# Designing a minibinder for a TIGR01244 family phosphatase

The surface our binder covers is a patch of helices and loops on a TIGR01244 family phosphatase from Pseudomonadota, mixing hydrophobic side chains with glycines and charged groups. The binder is a helical protein of 77 residues. All structures and outcomes here are computed predictions, not laboratory measurements.

Target sequence: MDIRRLTATLSVAPQVQAEDMAELAALGFKTVICNRPDGEDAGQPSADAVRDAALAAGLAYHHQPVISGGVTEDDGVAFGELMSQVEKPVLAYCRTGTRCTALWAISQAESQPAQDILDTALEAGYQLEGLRPLLQRRAGR

Starting binder: SANMTPEERARVEREARYYMALFKRFLEENPEELKSPEGRQAIKDEWMRFLDQQGVTQPHLRKAVEDYMGRMLVLSQ

A model of the two together, with the target as the first chain:
Amino acid sequence: MDIRRLTATLSVAPQVQAEDMAELAALGFKTVICNRPDGEDAGQPSADAVRDAALAAGLAYHHQPVISGGVTEDDGVAFGELMSQVEKPVLAYCRTGTRCTALWAISQAESQPAQDILDTALEAGYQLEGLRPLLQRRAGR
Amino acid sequence: SANMTPEERARVEREARYYMALFKRFLEENPEELKSPEGRQAIKDEWMRFLDQQGVTQPHLRKAVEDYMGRMLVLSQ
Repeated sequence: MDIRRLTATLSVAPQVQAEDMAELAALGFKTVICNRPDGEDAGQPSADAVRDAALAAGLAYHHQPVISGGVTEDDGVAFGELMSQVEKPVLAYCRTGTRCTALWAISQAESQPAQDILDTALEAGYQLEGLRPLLQRRAGR
Repeated sequence: SANMTPEERARVEREARYYMALFKRFLEENPEELKSPEGRQAIKDEWMRFLDQQGVTQPHLRKAVEDYMGRMLVLSQ
């Protein structure tokens, strides 16, 4: 698994497998969030298969899919709301971790400067510079 | 900067939607280029030249299209 820490309570990753859930539990994660729709790539495990394995390992699991190229600001708000409700630390995954990180970034836009959000993402390995105008616009809300 | 009239804004929005739709179609036709940072930069460079060649210079239009391109290059990963 390629786990990338964003904050004290949130890490992101590319697609995880059902077999990875026991390791995530052993690492101390409490919740798994899937931001990936089913059926994006051949051989992709279903969200239900990963959910079943997560529950068996004692993890909470939430499926909050967003379409590649179709992530909205409301999706980011919904991600932040879910984060406020779940037991931490959280592992969120999609195809590469980029959508998860973008959702997190949007959720933070009203609470911290866009530059700090972009720096945090970059330190975890995600270059989100293309989101700067959106983050700055939300900061003015 | 000069504020747009409602008519000018509607024109800008229609033209922006046109270029945004073209860019989206280009990404759909070039999925492999989206997979690498180098490919994403090449797409950006190509499209900046394309917009120049099309005479897309009105500031509000140019910014709207460029902002869309930047978002899509991130969010299509």

Each design changes the current lead, initially the starting binder, and is compared with it.

## 1. V74F/L75W

The V74F/L75W variant is predicted to bind the target far worse. In the lead's third helix, Val74 rests against target Leu128, Gly130 and Leu131. Leu75 touches target Val71 and Leu131 and shares a backbone hydrogen bond with target Gly69. Two aromatic rings may crowd this spot, but the variant has no reliable docking to confirm it.

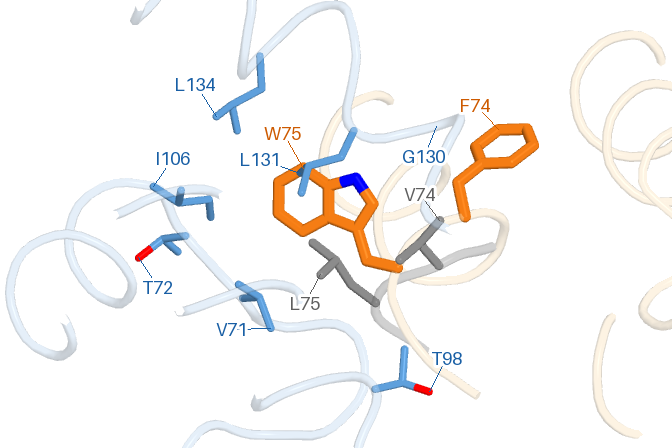
V74F/L75W near target Val71, Gly130 and Leu131, with old side chains gray, new ones orange and target residues blue. Only one of the repeated predictions is pictured each time, with dashes for its possible hydrogen bonds; the description keeps to bonds found in a majority of the models.

## 2. V74Y/Q77R

Against the current lead, V74Y/Q77R loses heavily on predicted binding. The binder's terminal Gln77 lies on target Thr98 and makes a backbone hydrogen bond to target Arg95. An arginine there might be repelled, or tyrosine might outgrow valine's space; the variant's placement is too uncertain to say.

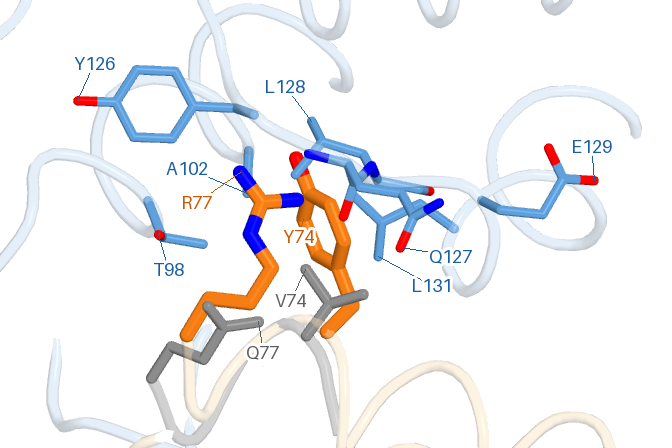
V74Y/Q77R superposed on the lead's pose, near target Thr98, Leu128 and Leu131.

## 3. G70Y/L75M

In silico, the G70Y/L75M variant's affinity declines sharply. Binder Gly70, in helix 3, only grazes target Gly130. Tyrosine adds a large ring there, while methionine replaces the branched Leu75 with a more flexible chain. No dependable complex emerges.

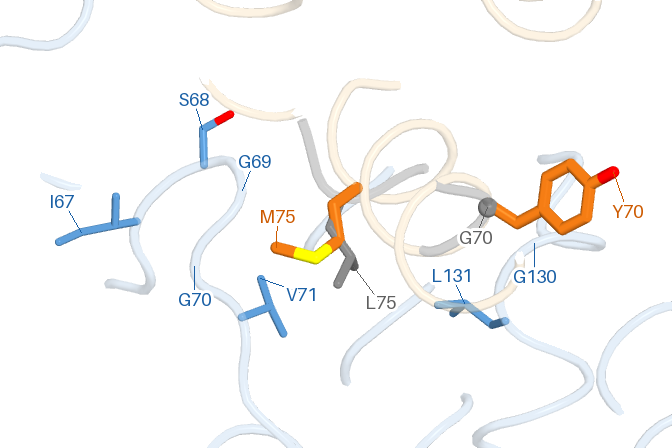
G70Y/L75M superposed on the lead's pose, near target Val71, Gly130 and Leu131.

## 4. D67E/L75E/S76E

The predicted effect of D67E/L75E/S76E is to weaken binding greatly. In helix 3, binder Asp67 leans on target Pro133, and Ser76 makes a backbone hydrogen bond to target Ser68. The variant is not convincingly docked. A charge at the hydrophobic Leu75 site is a plausible cause, since burying a carboxylate means stripping away its water.

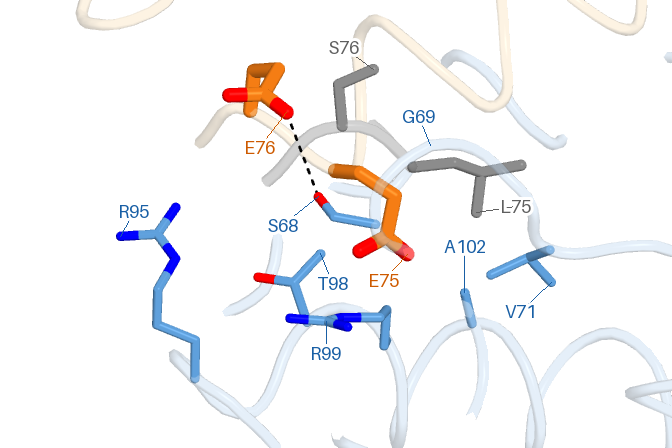
L75E and S76E near target Ser68, Val71 and Arg99.

## 5. L75M/Q77R

With L75M/Q77R in place, the binder is predicted to fall far short of the lead, and its position on the target becomes uncertain. The binder's Leu75 and Gln77 contacts are disturbed together. Both changes have appeared before, but never alone, so we cannot divide the blame.

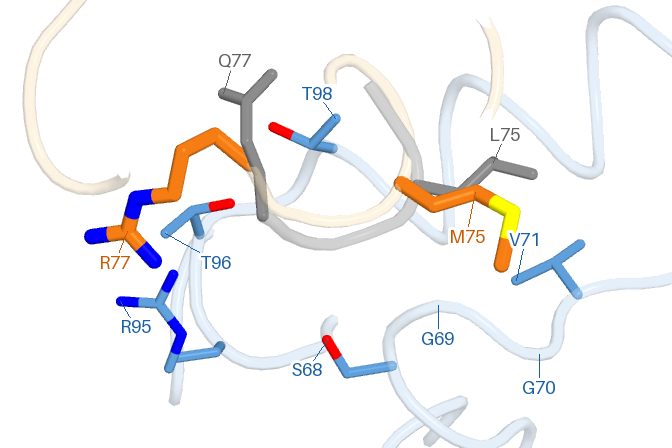
L75M/Q77R superposed on the lead's pose, near target Val71, Arg95 and Thr98.

## 6. L75A/Q77N

The L75A/Q77N variant is expected to bind much more weakly. Both side chains get shorter, so alanine may fail to reach target Val71 and Leu131, and asparagine may cover less of target Thr98. With no settled docking, this remains an inference.

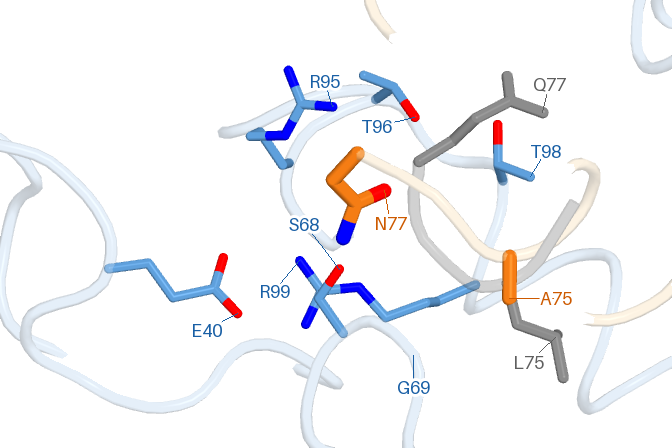
L75A/Q77N superposed on the lead's pose, near target Gly69, Arg95 and Thr98.

## 7. G70N/V74G

Against the lead, G70N/V74G is predicted to lose by a wide margin. Asparagine adds a polar group near target Gly130. Glycine removes the side chain that met target Leu128 and Leu131, and it also tends to loosen helices. Either change could explain why no clear binding mode appears.

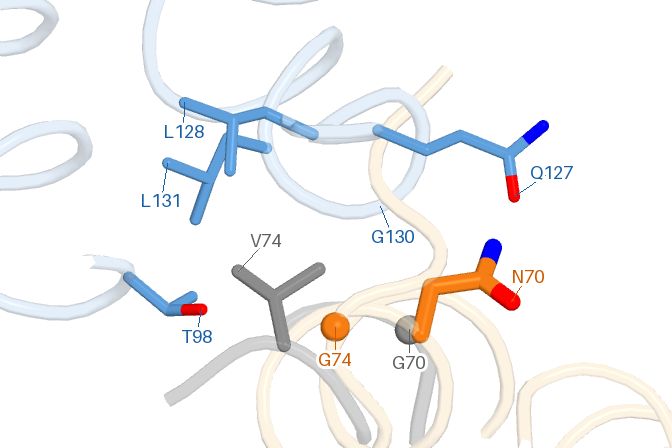
G70N/V74G superposed on the lead's pose, near target Leu128, Gly130 and Leu131.

## 8. M72L/Q77T

Computed affinity drops steeply for M72L/Q77T. Binder Met72, in helix 3, just brushes target Gly69, and Gln77 holds the tail against target Arg95 and Thr98. The replacements are chemically mild, yet the variant cannot be placed reliably. The contacts do not explain so large an effect.

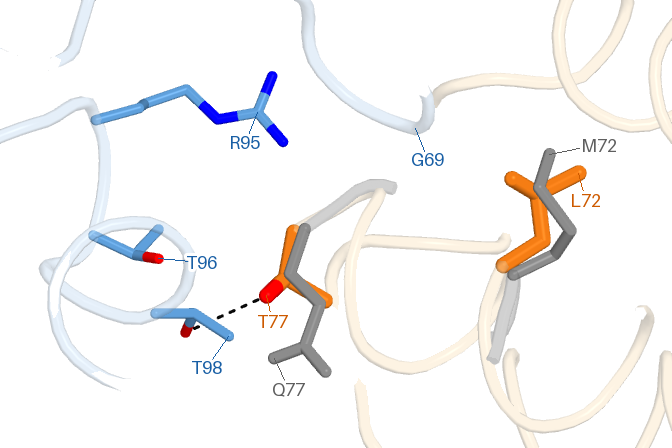
M72L/Q77T near target Gly69, Arg95 and Thr98.

## 9. Q53S/R71M

What Q53S/R71M is predicted to do to binding is strengthen it. Binder position 53, in helix 2, has no lasting target contact either way. Binder Arg71, in helix 3, lay on target Leu134 but close to the like charge of target Arg137. The neutral Met71 lightly touches target Gly130, Leu131 and Leu134. Relief of repulsion is a reasonable explanation, although R71M is not tested alone. Both changes carry forward into the new lead.

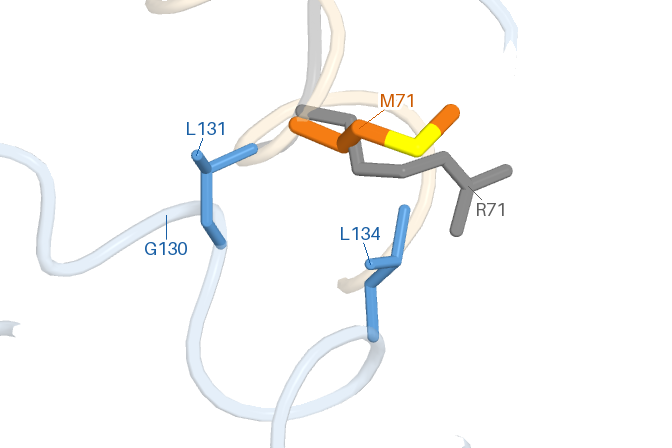
R71M near target Gly130, Leu131 and Leu134.

## 10. K35E/M72I

With K35E/M72I, the binder is expected to underperform the current lead. Binder Lys35, in helix 1, forms a salt bridge with target Asp41, whereas Glu35 pairs with target Arg95. Binder Ile72 rests on target Gly69, as methionine did. Salt bridges need not be interchangeable: the Asp41 pairing may be worth more, or the branched isoleucine may suit the helix less well.

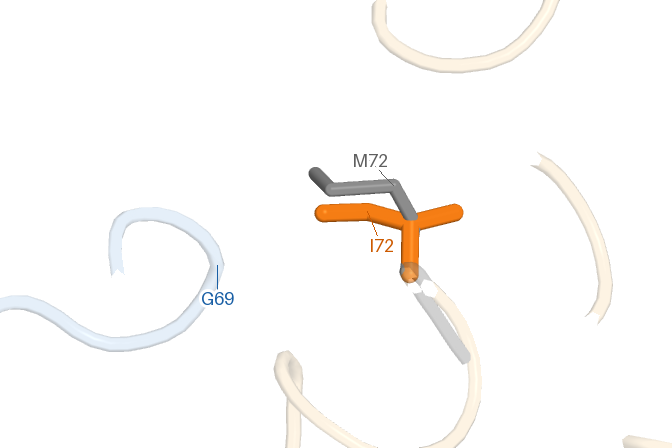
M72I beside target Gly69.

## 11. K35W/G70H

The K35W/G70H variant is predicted to bind worse than the lead. Binder Trp35 lies against target Arg95 but gives up the salt bridge to Asp41. Binder His70, like glycine, only skims target Gly130, and the binder's Gln77 loses its backbone hydrogen bond to Arg95. Both replacements of Lys35 sacrifice the Asp41 pairing, which suggests that it matters.

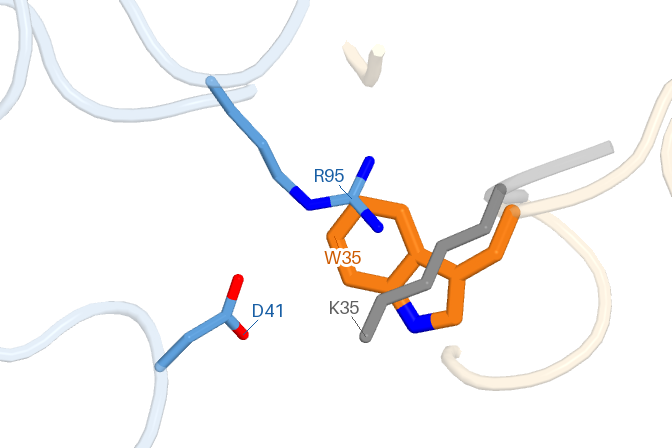
K35W near target Asp41 and Arg95.

## 12. V74L/L75R/S76D

Against the lead, V74L/L75R/S76D loses a great deal of modelled affinity, and no trustworthy complex is found. Leucine enlarges binder Val74, and aspartate adds a charge where Ser76 met the target's loop. Arginine, like glutamate earlier, puts a charge at binder position 75, where hydrophobic neighbours probably disfavor either sign.

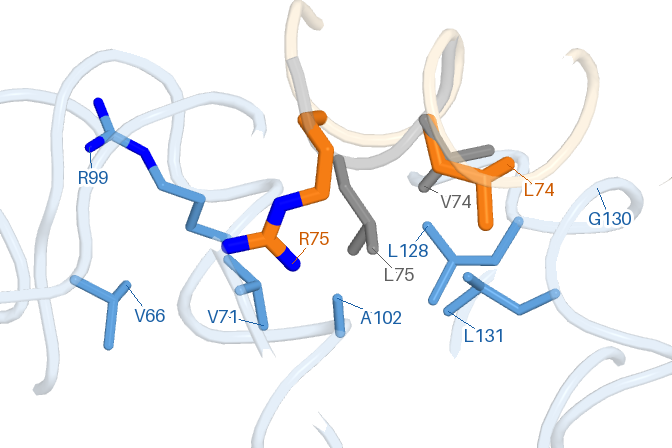
V74L and L75R superposed on the lead's pose, near target Val71, Arg99 and Leu131.

## 13. R14A/F26L/L75F

In silico, the R14A/F26L/L75F variant's affinity improves on the lead's. Binder positions 14 and 26, in helix 1, make no persistent target contact before or after. Phe75 keeps leucine's partners, target Val71 and Leu131, and also reaches target Val66, Arg99, Ala102, Leu103 and Ile106.

Binder Lys24 now meets target Gly69, and Met71 settles more firmly on target Leu131 and Leu134. The backbone hydrogen bonds from binder positions 75 and 76 are gone. The flat, nonpolar ring seems to fill a pocket that leucine only entered, though the other two changes may contribute. The earlier tryptophan is bulkier still and came paired with V74F, so it did not rule out aromatics. This variant becomes the lead, with all three changes.

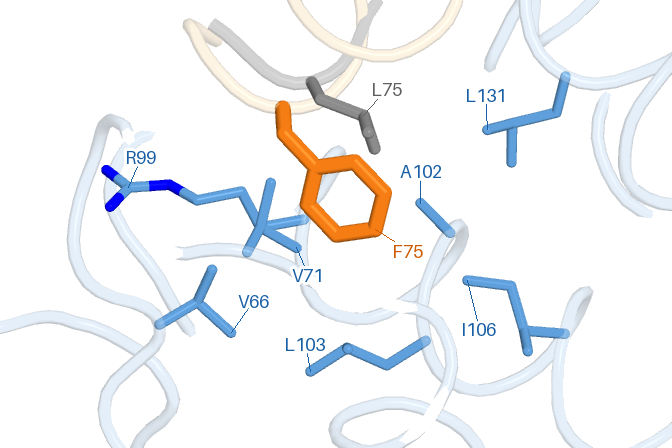
L75F among target Val66, Val71, Arg99, Ala102, Leu103, Ile106 and Leu131.

## 14. D67V/M72H

D67V/M72H is predicted to weaken binding severely. In this lead, binder Met72 contacts target Gly69 and Val71, while Asp67 still leans on target Pro133. Histidine is more polar and rigid than methionine, and valine removes a charge and favors helices only weakly. The docking becomes too uncertain to tell which matters.

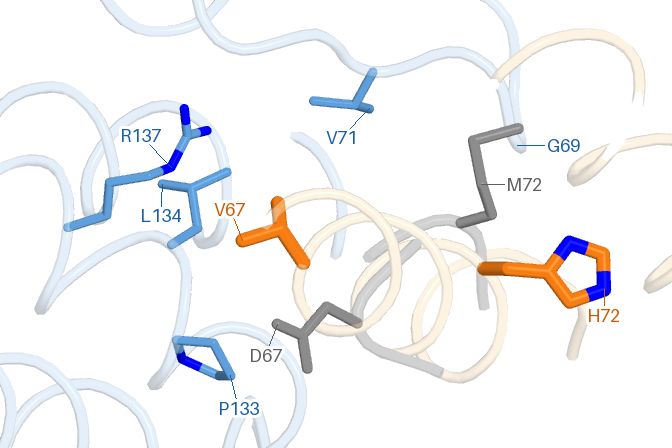
D67V/M72H near target Gly69, Val71 and Pro133.

## 15. K24R/D67S/Q77R

With K24R/D67S/Q77R, the binder appears in the prediction to trail the lead badly, with no well-defined placement. Arginine preserves the charge of binder Lys24 by target Gly69, and serine shortens the residue on target Pro133. Binder Gln77, now making backbone hydrogen bonds to both target Arg95 and Thr96, is again replaced. No single cause can be isolated.

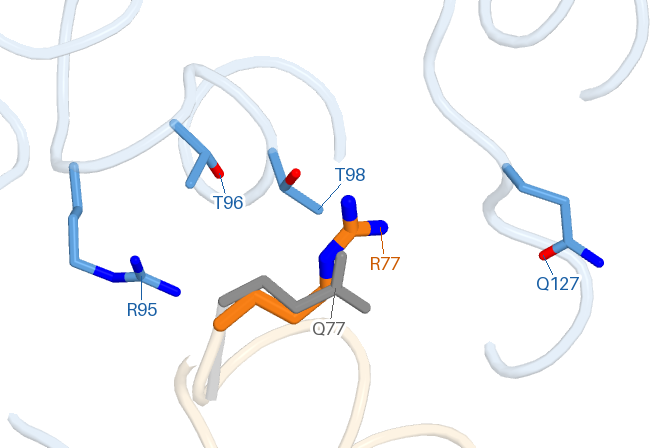
Q77R superposed on the lead's pose, near target Arg95, Thr96 and Thr98.

## 16. V74Y/Q77L

The V74Y/Q77L variant is expected to bind far less well, and its docking is unresolved. Larger and smaller replacements of binder Val74 have now fared poorly, suggesting a snug fit against target Leu128, Gly130 and Leu131. Charged, polar and nonpolar replacements of binder Gln77 have too, although every one had accompanying changes.

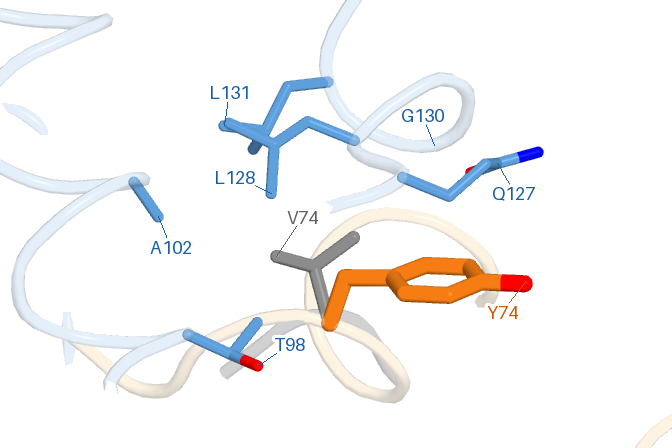
V74Y superposed on the lead's pose, near target Leu128, Gly130 and Leu131.

## 17. P31R/H60E

Against the current lead, P31R/H60E wins on predicted binding. Binder Pro31, in helix 1, had no stable contact with the target, whereas Arg31 hydrogen-bonds to the backbone of target Glu40. A long, positive side chain plausibly suits this acidic loop. Binder position 60, in helix 3, stays out of steady contact, but an indirect contribution is possible. Both changes are kept.

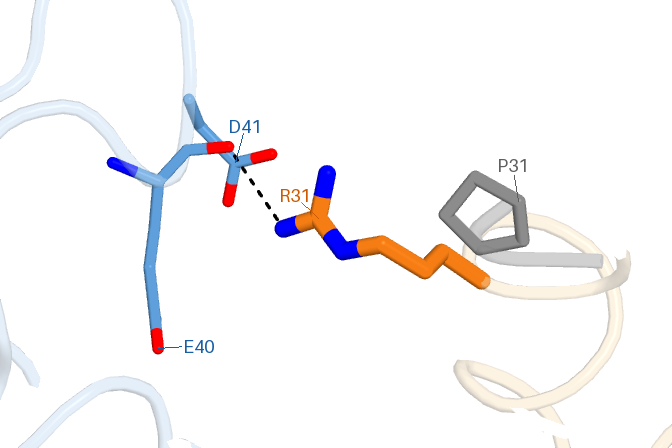
P31R near target Glu40 and Asp41.

## What the predictions favor

The best design overall carries R14A/F26L/P31R/Q53S/H60E/R71M/L75F. It has a confidently modelled interface and is predicted to bind far better than the starting binder.

Final binder: SANMTPEERARVEAEARYYMALFKRLLEENREELKSPEGRQAIKDEWMRFLDSQGVTQPELRKAVEDYMGMMLVFSQ

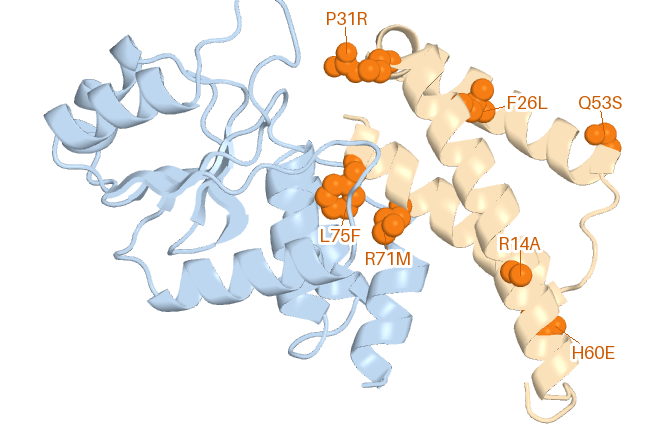
The final complex, with the target pale blue, the binder pale orange and side chains that differ from the start as orange spheres.

The predictions favor a hydrophobic face on the binder's third helix. Phe75 fills the pocket around target Val66, Val71, Ala102, Leu103 and Ile106. The compact Val74 fits against target Leu128, Gly130 and Leu131. Met71 covers target Leu131 and Leu134 without placing a positive charge near Arg137, and Met72 lies on target Gly69 and Val71.

Around that face, they favor keeping binder Asp67 on target Pro133, Lys24 by target Gly69, and Gln77 against target Arg95, Thr96 and Thr98. Toward the target's acidic loop they favor positive side chains, with binder Arg31 at Glu40 and Lys35 at Asp41. Binder Glu32 remains close to the like charge of Asp41, and no design tests it.

Since changes always came in groups, the cautions are inferences. On the binder, avoid charged or very small residues at 75, resizing Val74, adding bulk at Gly70, replacing Gln77 and giving up the Lys35 salt bridge.